# A helical minibinder against a thioredoxin domain

We begin with a 64-residue minibinder that lays two helices against a thioredoxin domain-containing protein from Sphingobacteriaceae.

Here is the target: MKKLLLIPVMIWGTIVTESQIDSAAYEPNNLTIEKPPVKIESITFIENTYSIALKKAKAEHKYLFVDAYATWCGPCRQLKNTTFKDSKTADYFNKNFVNLSVDMEKGEGVGLASKWEVQEYPTLLILDDNGKVLFRSIGYLDARQLMAFGKKAFNSVLK

And here is the starting design: MIRILKWISRQLGIIYLRLWRRLNRVRQSRRARSRRGQREIRRLQRIIRILFRIQRRIHRILPN

This is the structural model for those sequences.
Amino acid sequence: MKKLLLIPVMIWGTIVTESQIDSAAYEPNNLTIEKPPVKIESITFIENTYSIALKKAKAEHKYLFVDAYATWCGPCRQLKNTTFKDSKTADYFNKNFVNLSVDMEKGEGVGLASKWEVQEYPTLLILDDNGKVLFRSIGYLDARQLMAFGKKAFNSVLK
Amino acid sequence: MIRILKWISRQLGIIYLRLWRRLNRVRQSRRARSRRGQREIRRLQRIIRILFRIQRRIHRILPN
């Protein structure tokens, strides 16, 4: 019979066009960064430029936190993907340290690995603003363990 | 030969990460205070170091 077949087609076409715009899921949708999660989700690292990090540490009177890694190192990637993205930990480290990440097998990292005596990856270091190694931790740390490591720099016994 | 070494390194990397996670679980457990837990910690650390050295050697042979 009749024109009834056309009605369904029209309805679907209309729905697709309008719903996609008014859809709450699409509403700024993937552009919704405003409710941010906040950014403070990650430790902000200076990459592969020790001299810049050291100058910044001197200027701001801060210690350096160093992530000494290699790209093939699984636990190193796990730190970068989980521990360094814990927002409470990131807030603490971004506030209290100049954070440096160095590939120990490329560029200046090769010499720095020798200078800092880095023999396993990952190695996490705290340096003073003259580049002296104050603390070292070898291997993967979770966020709680990394927080404890960072707080050693401000322990009254050592300061 | 290079493909085989890359595959071996990936498998070793998976094992290396799993051992680090196990080590962290034992360190955070009540067993960490016992002699038995301390022996397990030392054993895991030894294995982890061996796997790291093997992986590092493989990657020094492989082209960057």

Every structure and binding outcome we discuss is computed, and none is measured.

On the binder's first helix, Tyr16 and Leu17 rest against target Pro75, Trp20 covers target Ile138 and Gly139, and Arg21 hydrogen-bonds to target Gln78. On its second helix, Phe52, Gln55, Arg56 and His59 gather around Trp72, in a target loop, while Arg49 forms a salt bridge with target Glu120. Each variant is made from the best design so far and compared with it.

## S9N, N24Q and I41M

We first change three peripheral binder positions. Ser9 and Ile41 have no lasting contact with the target, and Asn24 only grazes target Tyr140 and Gln145.

Taken together, these mutations appear to disfavor predicted binding, so we keep the starting design. The variant cannot be placed reliably on the target, and the sparse original contacts don't explain why.

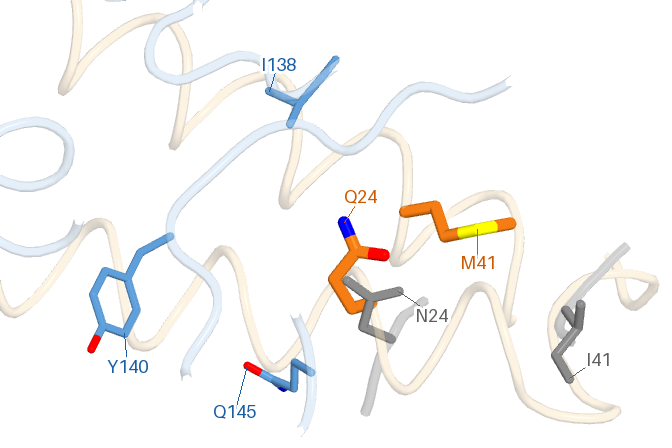
N24Q and I41M are shown with target Ile138, Tyr140 and Gln145, with old side chains gray, new ones orange and target residues blue. Only one of the repeated predictions is pictured each time, with dashes for its possible hydrogen bonds; only those that persist from model to model count as bonds in the text.

## Q28Y, R49Q and F52L

Binder Gln28 brushes target Arg144 and Gln145, Arg49 pairs with target Glu120, and Phe52 nestles among target Trp72, Gln119, Glu120 and Tyr121.

In this binder, the three mutations reduce predicted binding, and we drop them. No dependable docking emerges. Losing the broad phenylalanine ring is a plausible cause, but we can't separate it from the other changes.

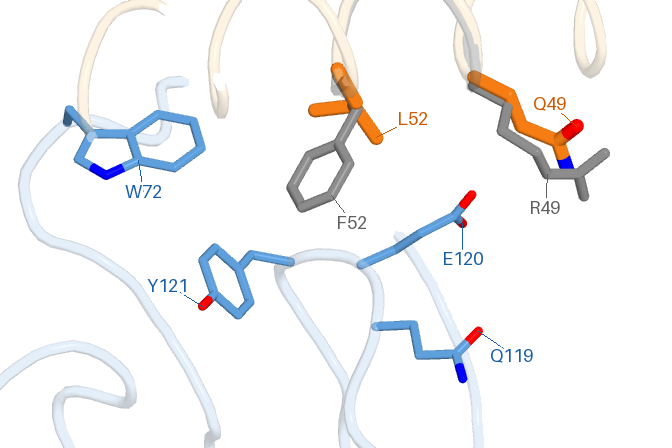
F52L and R49Q are overlaid on the earlier pose beside target Trp72, Gln119, Glu120 and Tyr121.

## L17R, R31S and H59Y

Binder Leu17 lies against target Pro75 and Gln78, and His59 against target Trp72. Arg31, in a binder loop, has no regular partner.

When these mutations are introduced, the modelled complex is weaker, so we leave them behind. The binder's position becomes uncertain. Burying a charge where leucine sat could be costly, though either companion mutation may contribute.

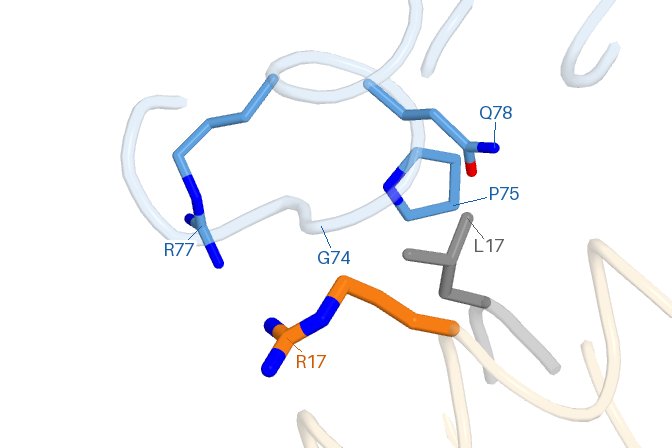
L17R appears with target Gly74, Pro75, Arg77 and Gln78.

## R56P

Now consider a single mutation in the binder's second helix, where Arg56 leans on target Trp72.

Were the binder to take on R56P, the predicted result would be a loss of binding, so arginine stays. We get no trustworthy arrangement to inspect. Proline lacks the backbone amide hydrogen that a helix uses, and it probably distorts the stretch facing target Trp72.

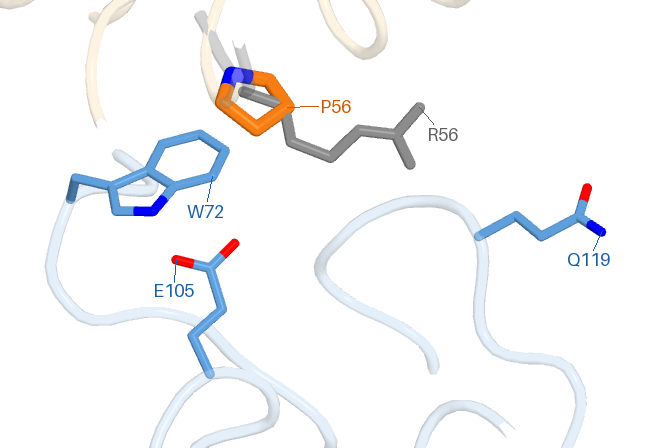
R56P is overlaid on the earlier pose near target Trp72, Glu105 and Gln119.

## R21K, Q28E and F52L

Binder Arg21 hydrogen-bonds to target Gln78, Gln28 skims target Arg144 and Gln145, and Phe52 sits between target Trp72 and the loop around Glu120.

In the prediction, this combination renders the binder less sticky toward the target, and we discard it. Its placement is again unresolved. F52L has now appeared in two losing variants, which makes it a suspect without isolating its effect.

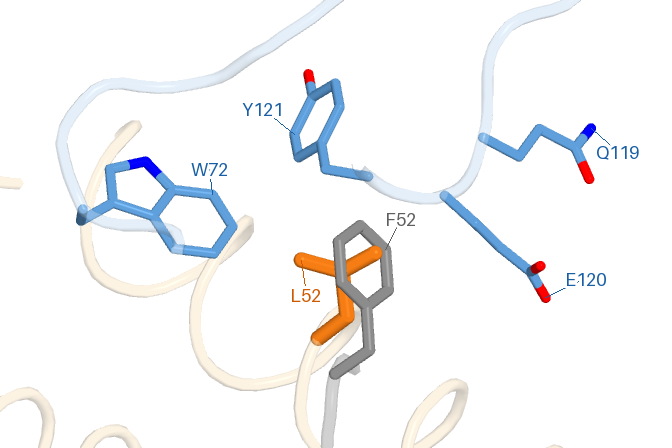
F52L is shown among target Trp72, Gln119, Glu120 and Tyr121.

## Q28E

Here one mutation from that trio comes alone. Gln28, on the binder's first helix, makes only glancing contact with target Arg144 and Gln145.

There is reason to expect that Q28E makes binding stronger, and it gives us the best design so far. Glu28 forms a salt bridge with target Arg144 and a hydrogen bond with target Gln145, while binder Arg21 settles against target Tyr140. Glutamate has much the same shape as glutamine, so the negative charge likely supplies the gain. Notice how a useful mutation can hide in a losing combination.

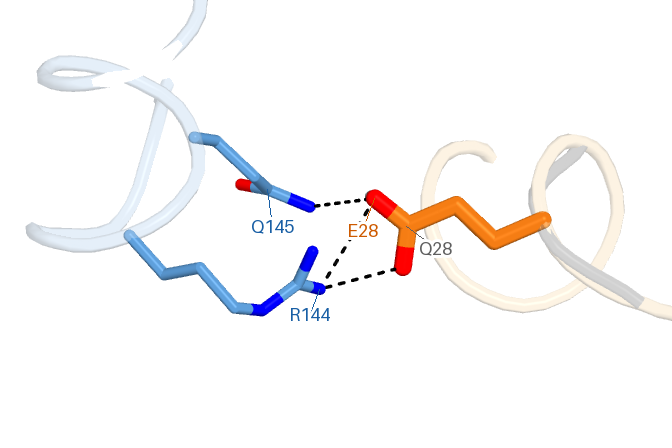
Q28E faces target Arg144 and Gln145, with the old binder overlaid on the new pose.

## L17W

With Glu28 in place, binder Leu17 touches target Pro75, Gln78 and Tyr140. Tryptophan is a much larger hydrophobic residue.

Taken on its own, L17W appears to disfavor computed binding, so leucine remains. Trp17 touches the same target residues, and binder Trp20 gains contact with target Tyr140. However, binder Arg21 loses its packing on that tyrosine, and binder Asn24 loses a hydrogen bond to its backbone. The extra bulk may displace these neighbors.

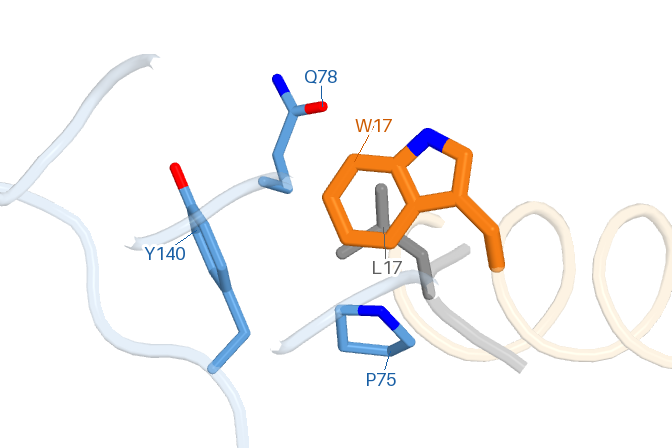
L17W is shown against target Pro75, Gln78 and Tyr140.

## G13D, W20Y and N64Q

On the binder's first helix, Gly13 scarcely reaches target Pro75, and Trp20 covers target Ile138 and Gly139. The binder's terminal Asn64 has no stable contact.

In this binder, the trio boosts predicted binding, and we carry all three forward. Asp13 fits against target Gly74, hydrogen-bonds to its backbone and forms a salt bridge with target Arg77. Tyr20 meets target Pro75, Gly139 and Tyr140, while Gln64 stays free. Elsewhere, binder Asn24 and Arg49 gain packing, Tyr16 loses its hydrogen bond to target Tyr121's backbone, and Arg21 leaves target Tyr140.

Aspartate generally suits the start of a helix, where backbone amides are exposed, and the target seems to offer such a site. Still, no mutation earns individual credit.

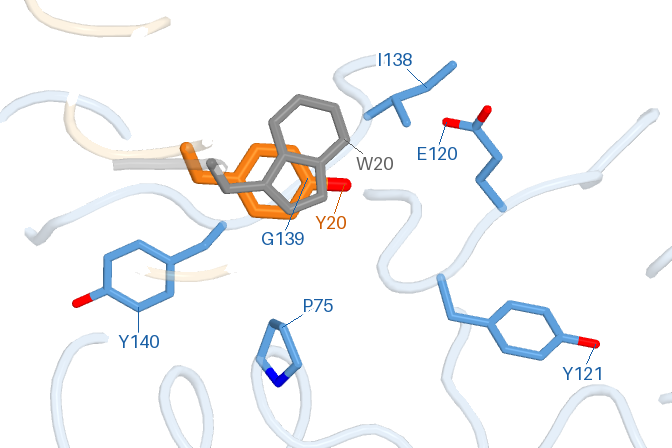
W20Y appears with target Pro75, Glu120, Tyr121, Ile138, Gly139 and Tyr140.

## L17Q, Y20R and R56E

Binder Leu17 and Tyr20 both press on target Pro75 and Tyr140. Binder Arg56 now touches target Trp72, pairs with target Glu105 and hydrogen-bonds to target Tyr121.

When these mutations are introduced, the predicted complex is far weaker, and none is kept. No convincing binding geometry remains. We may be seeing lost hydrophobic packing combined with repulsion between binder Glu56 and target Glu105.

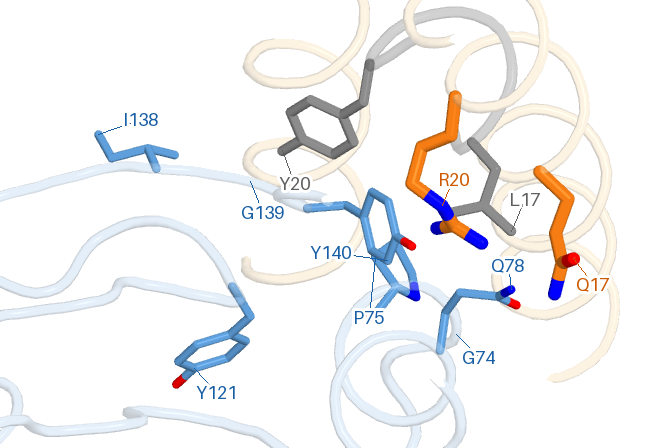
Y20R and L17Q are shown with target residues including Pro75, Gln78, Tyr121 and Tyr140.

## Y16L

Tyr16, on the binder's first helix, rests on target Pro75. Leucine replaces its ring with a smaller, branched side chain.

Were the binder to take on Y16L, the expected result would be a large improvement in binding, making this the best design so far. Leu16 only grazes target Pro75. Binder Arg21 regains target Tyr140, and Phe52 loses touch with target Gln119. These contacts don't explain so large a gain; perhaps the smaller residue lets the helix seat more comfortably.

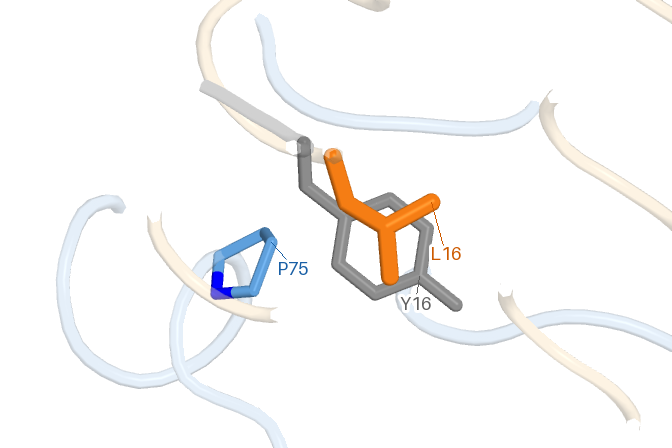
Y16L is shown beside target Pro75.

## R49E

This mutation reverses a charge on the binder's second helix, where Arg49 lies along target Glu120 and forms a salt bridge with it.

As modelled, R49E renders the binder about as sticky as before, so we retain arginine. Glu49 hardly meets target Glu120, which instead gains a hydrogen bond from binder Tyr20. That exchange may compensate, or the salt bridge may simply contribute little.

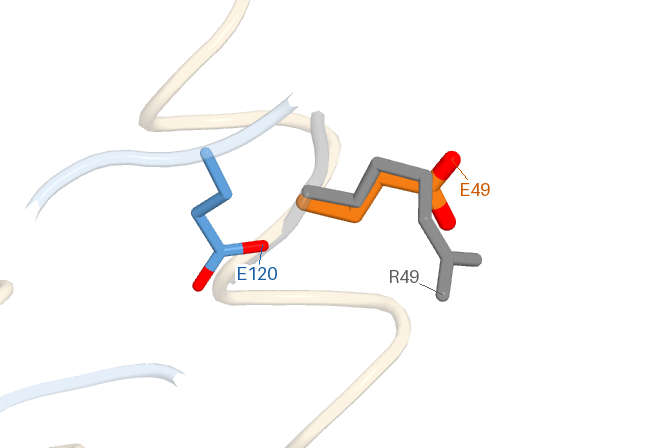
R49E is shown next to target Glu120.

## R21A, N24S and Q55N

All three mutations shorten binder side chains. Arg21 leans on target Tyr140, Asn24 hydrogen-bonds to that residue's backbone and to target Gln145, and Gln55 touches target Trp72.

There is reason to expect that this set makes binding weaker, and we pass it over. Ala21 has no persistent contact, Ser24 just brushes target Gln145, and Asn55 still reaches target Trp72. Binder Asp13 gains contact with target Pro75, but Glu28 loses its hydrogen bond to target Gln145. The thinner polar network is a likely cause.

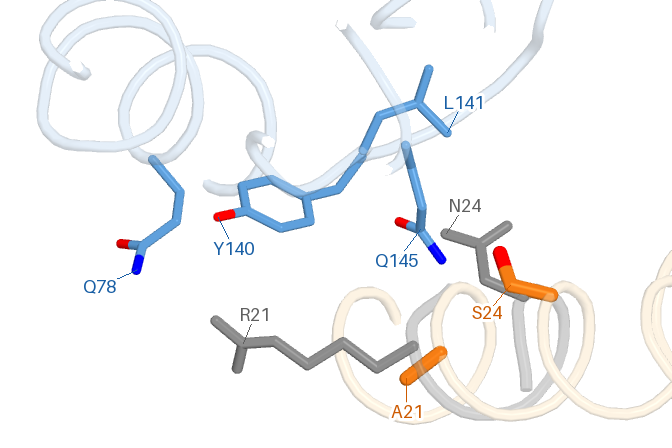
N24S and R21A appear with target Gln78, Tyr140, Leu141 and Gln145.

## R56L

We return to binder Arg56, with its packing on target Trp72 and its polar links to target Glu105 and Tyr121.

Taken on its own, R56L appears roughly neutral for predicted binding, and we don't adopt it. Leu56 keeps the tryptophan contact and gives up both polar links. Binder Asp13 gains packing on target Pro75, while Arg49 loses packing on target Glu120. Recalling the proline variant, we can infer that an intact helix and nonpolar contact matter more here than positive charge.

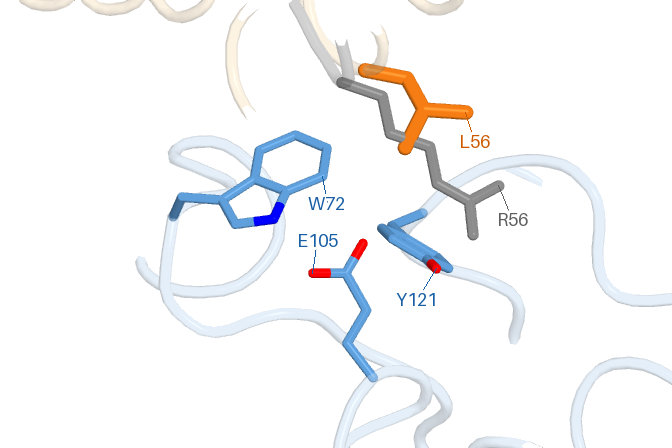
R56L is shown with target Trp72, Glu105 and Tyr121.

## M1T, D13R and Y20R

Binder Met1 has no settled contact. Asp13 engages target Gly74 and Arg77, while Tyr20 covers target Pro75, Gly139 and Tyr140 and hydrogen-bonds to target Tyr121's backbone.

In this binder, these mutations sharply reduce predicted binding, so we set them aside. The binder docks differently, with Arg13 on target Val110, Arg20 at target Gln119 and Tyr121, and Thr1 free. Repulsion from target Arg77 and loss of the aromatic ring could both undermine the earlier arrangement.

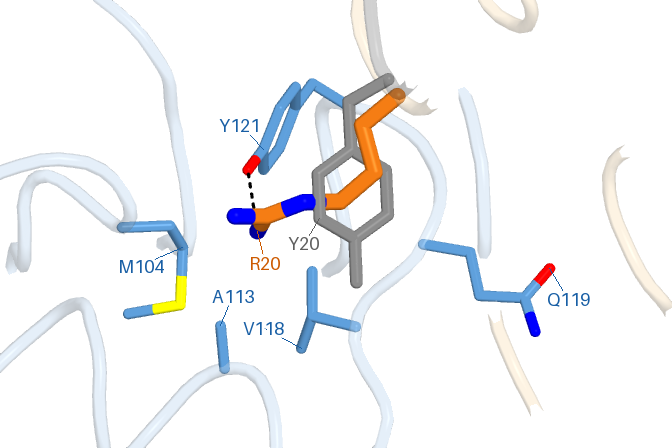
Y20R appears with target Met104, Ala113, Val118, Gln119 and Tyr121, with the old binder overlaid on the new pose.

## L17T

Binder Leu17, lodged against target Pro75, Gln78 and Tyr140, now becomes the shorter, more polar threonine.

When L17T is introduced, the computed complex is much weaker, and we keep leucine. Thr17 only skims target Pro75 and Gln78, and neither it nor binder Arg21 packs against target Tyr140. Since tryptophan also fares worse, this site seems to need a hydrophobic side chain of about leucine's size.

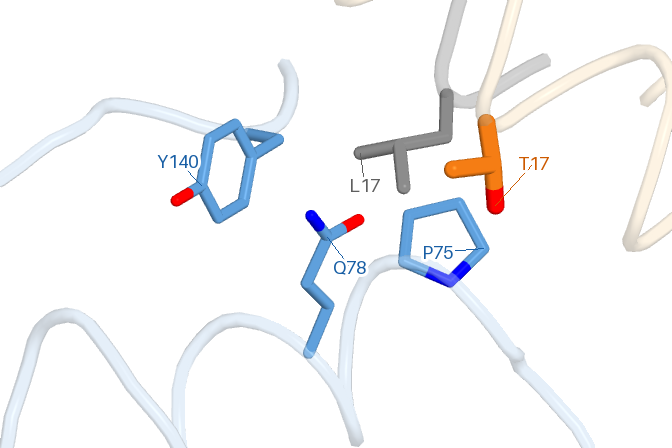
L17T is shown against target Pro75, Gln78 and Tyr140.

## R49M, F52L and R56H

These mutations share the binder's second helix. Arg49 pairs with target Glu120, Phe52 contacts target Trp72, Glu120 and Tyr121, and Arg56 reaches target Trp72, Glu105 and Tyr121.

Were the binder to take on all three, the predicted result would be a large loss of binding, so none goes forward. Leu52 and His56 still touch target Trp72, and binder Leu52 and Leu16 pack against target Pro75. But Met49 merely brushes target Glu120, and both salt bridges disappear. Positions 49 and 56 each tolerate losing arginine, so suspicion falls on F52L, although we haven't seen it alone.

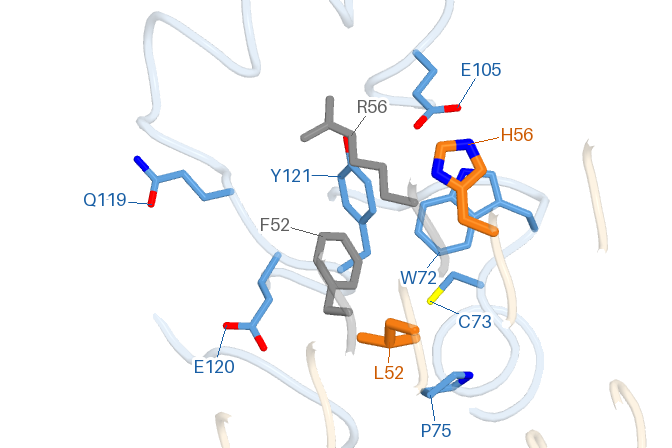
F52L and R56H appear with target residues including Trp72, Pro75, Glu105, Glu120 and Tyr121.

## R49Y

Here an aromatic ring replaces binder Arg49, the salt-bridge partner of target Glu120.

In the prediction, R49Y renders the binder scarcely more or less sticky, so our design is unchanged. Tyr49 rests on target Gln119, and binder Tyr20 again hydrogen-bonds to target Glu120. The new contacts may offset the lost pairing.

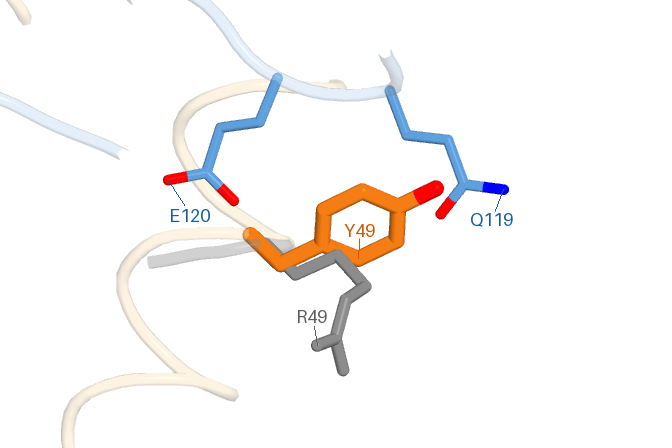
R49Y is shown beside target Gln119 and Glu120.

## R49A

Alanine removes most of the side chain that binder Arg49 extends to target Glu120.

There is reason to expect that R49A makes binding neither appreciably stronger nor weaker, and arginine stays. Ala49 has minimal contact with target Glu120, which once more bonds to binder Tyr20. With acidic, aromatic and small replacements all tolerated, this salt bridge looks dispensable.

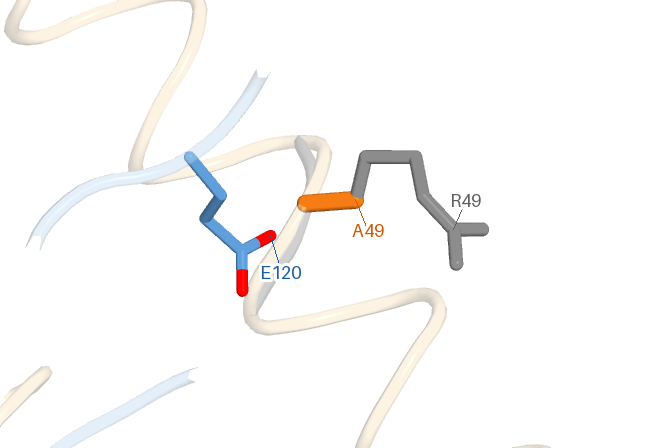
R49A appears near target Glu120, with the old binder overlaid on the new pose.

## G13D, Y16L, W20Y, Q28E and N64Q together

The best design overall carries these five mutations. Its predicted binding is far better than the starting design's, and its interface is modelled with confidence.

Here is its sequence: MIRILKWISRQLDIILLRLYRRLNRVRESRRARSRRGQREIRRLQRIIRILFRIQRRIHRILPQ

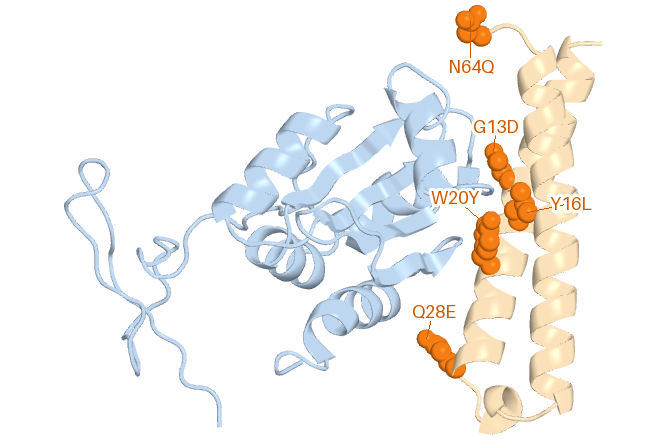
The whole final complex shows the target in pale blue, the binder in pale orange and the side chains that differ from the start as orange spheres.

So what does this target want? Along the binder's first helix, the predictions favor a hydrophobic center flanked by acids. Leu17 and Tyr20 cover target Pro75 and Tyr140, with leucine preferred over tyrosine at position 16. Glu28 meets target Arg144, and Asp13 meets target Gly74 and Arg77, although the benefits of Asp13 and Tyr20 remain entangled. Binder Arg21 and Asn24 appear to need their reach toward target Tyr140 and Gln145.

On the second helix, the predictions favor surrounding target Trp72 with binder Phe52, Gln55, His59 and either arginine or leucine at 56. The ring at 52 probably matters, whereas position 49 accepts varied chemistry.

They argue against proline at binder position 56 and against bulky or small polar residues at 17. More tentatively, because the evidence comes from combinations, they also disfavor arginine at 13, 17 or 20 and leucine at 52.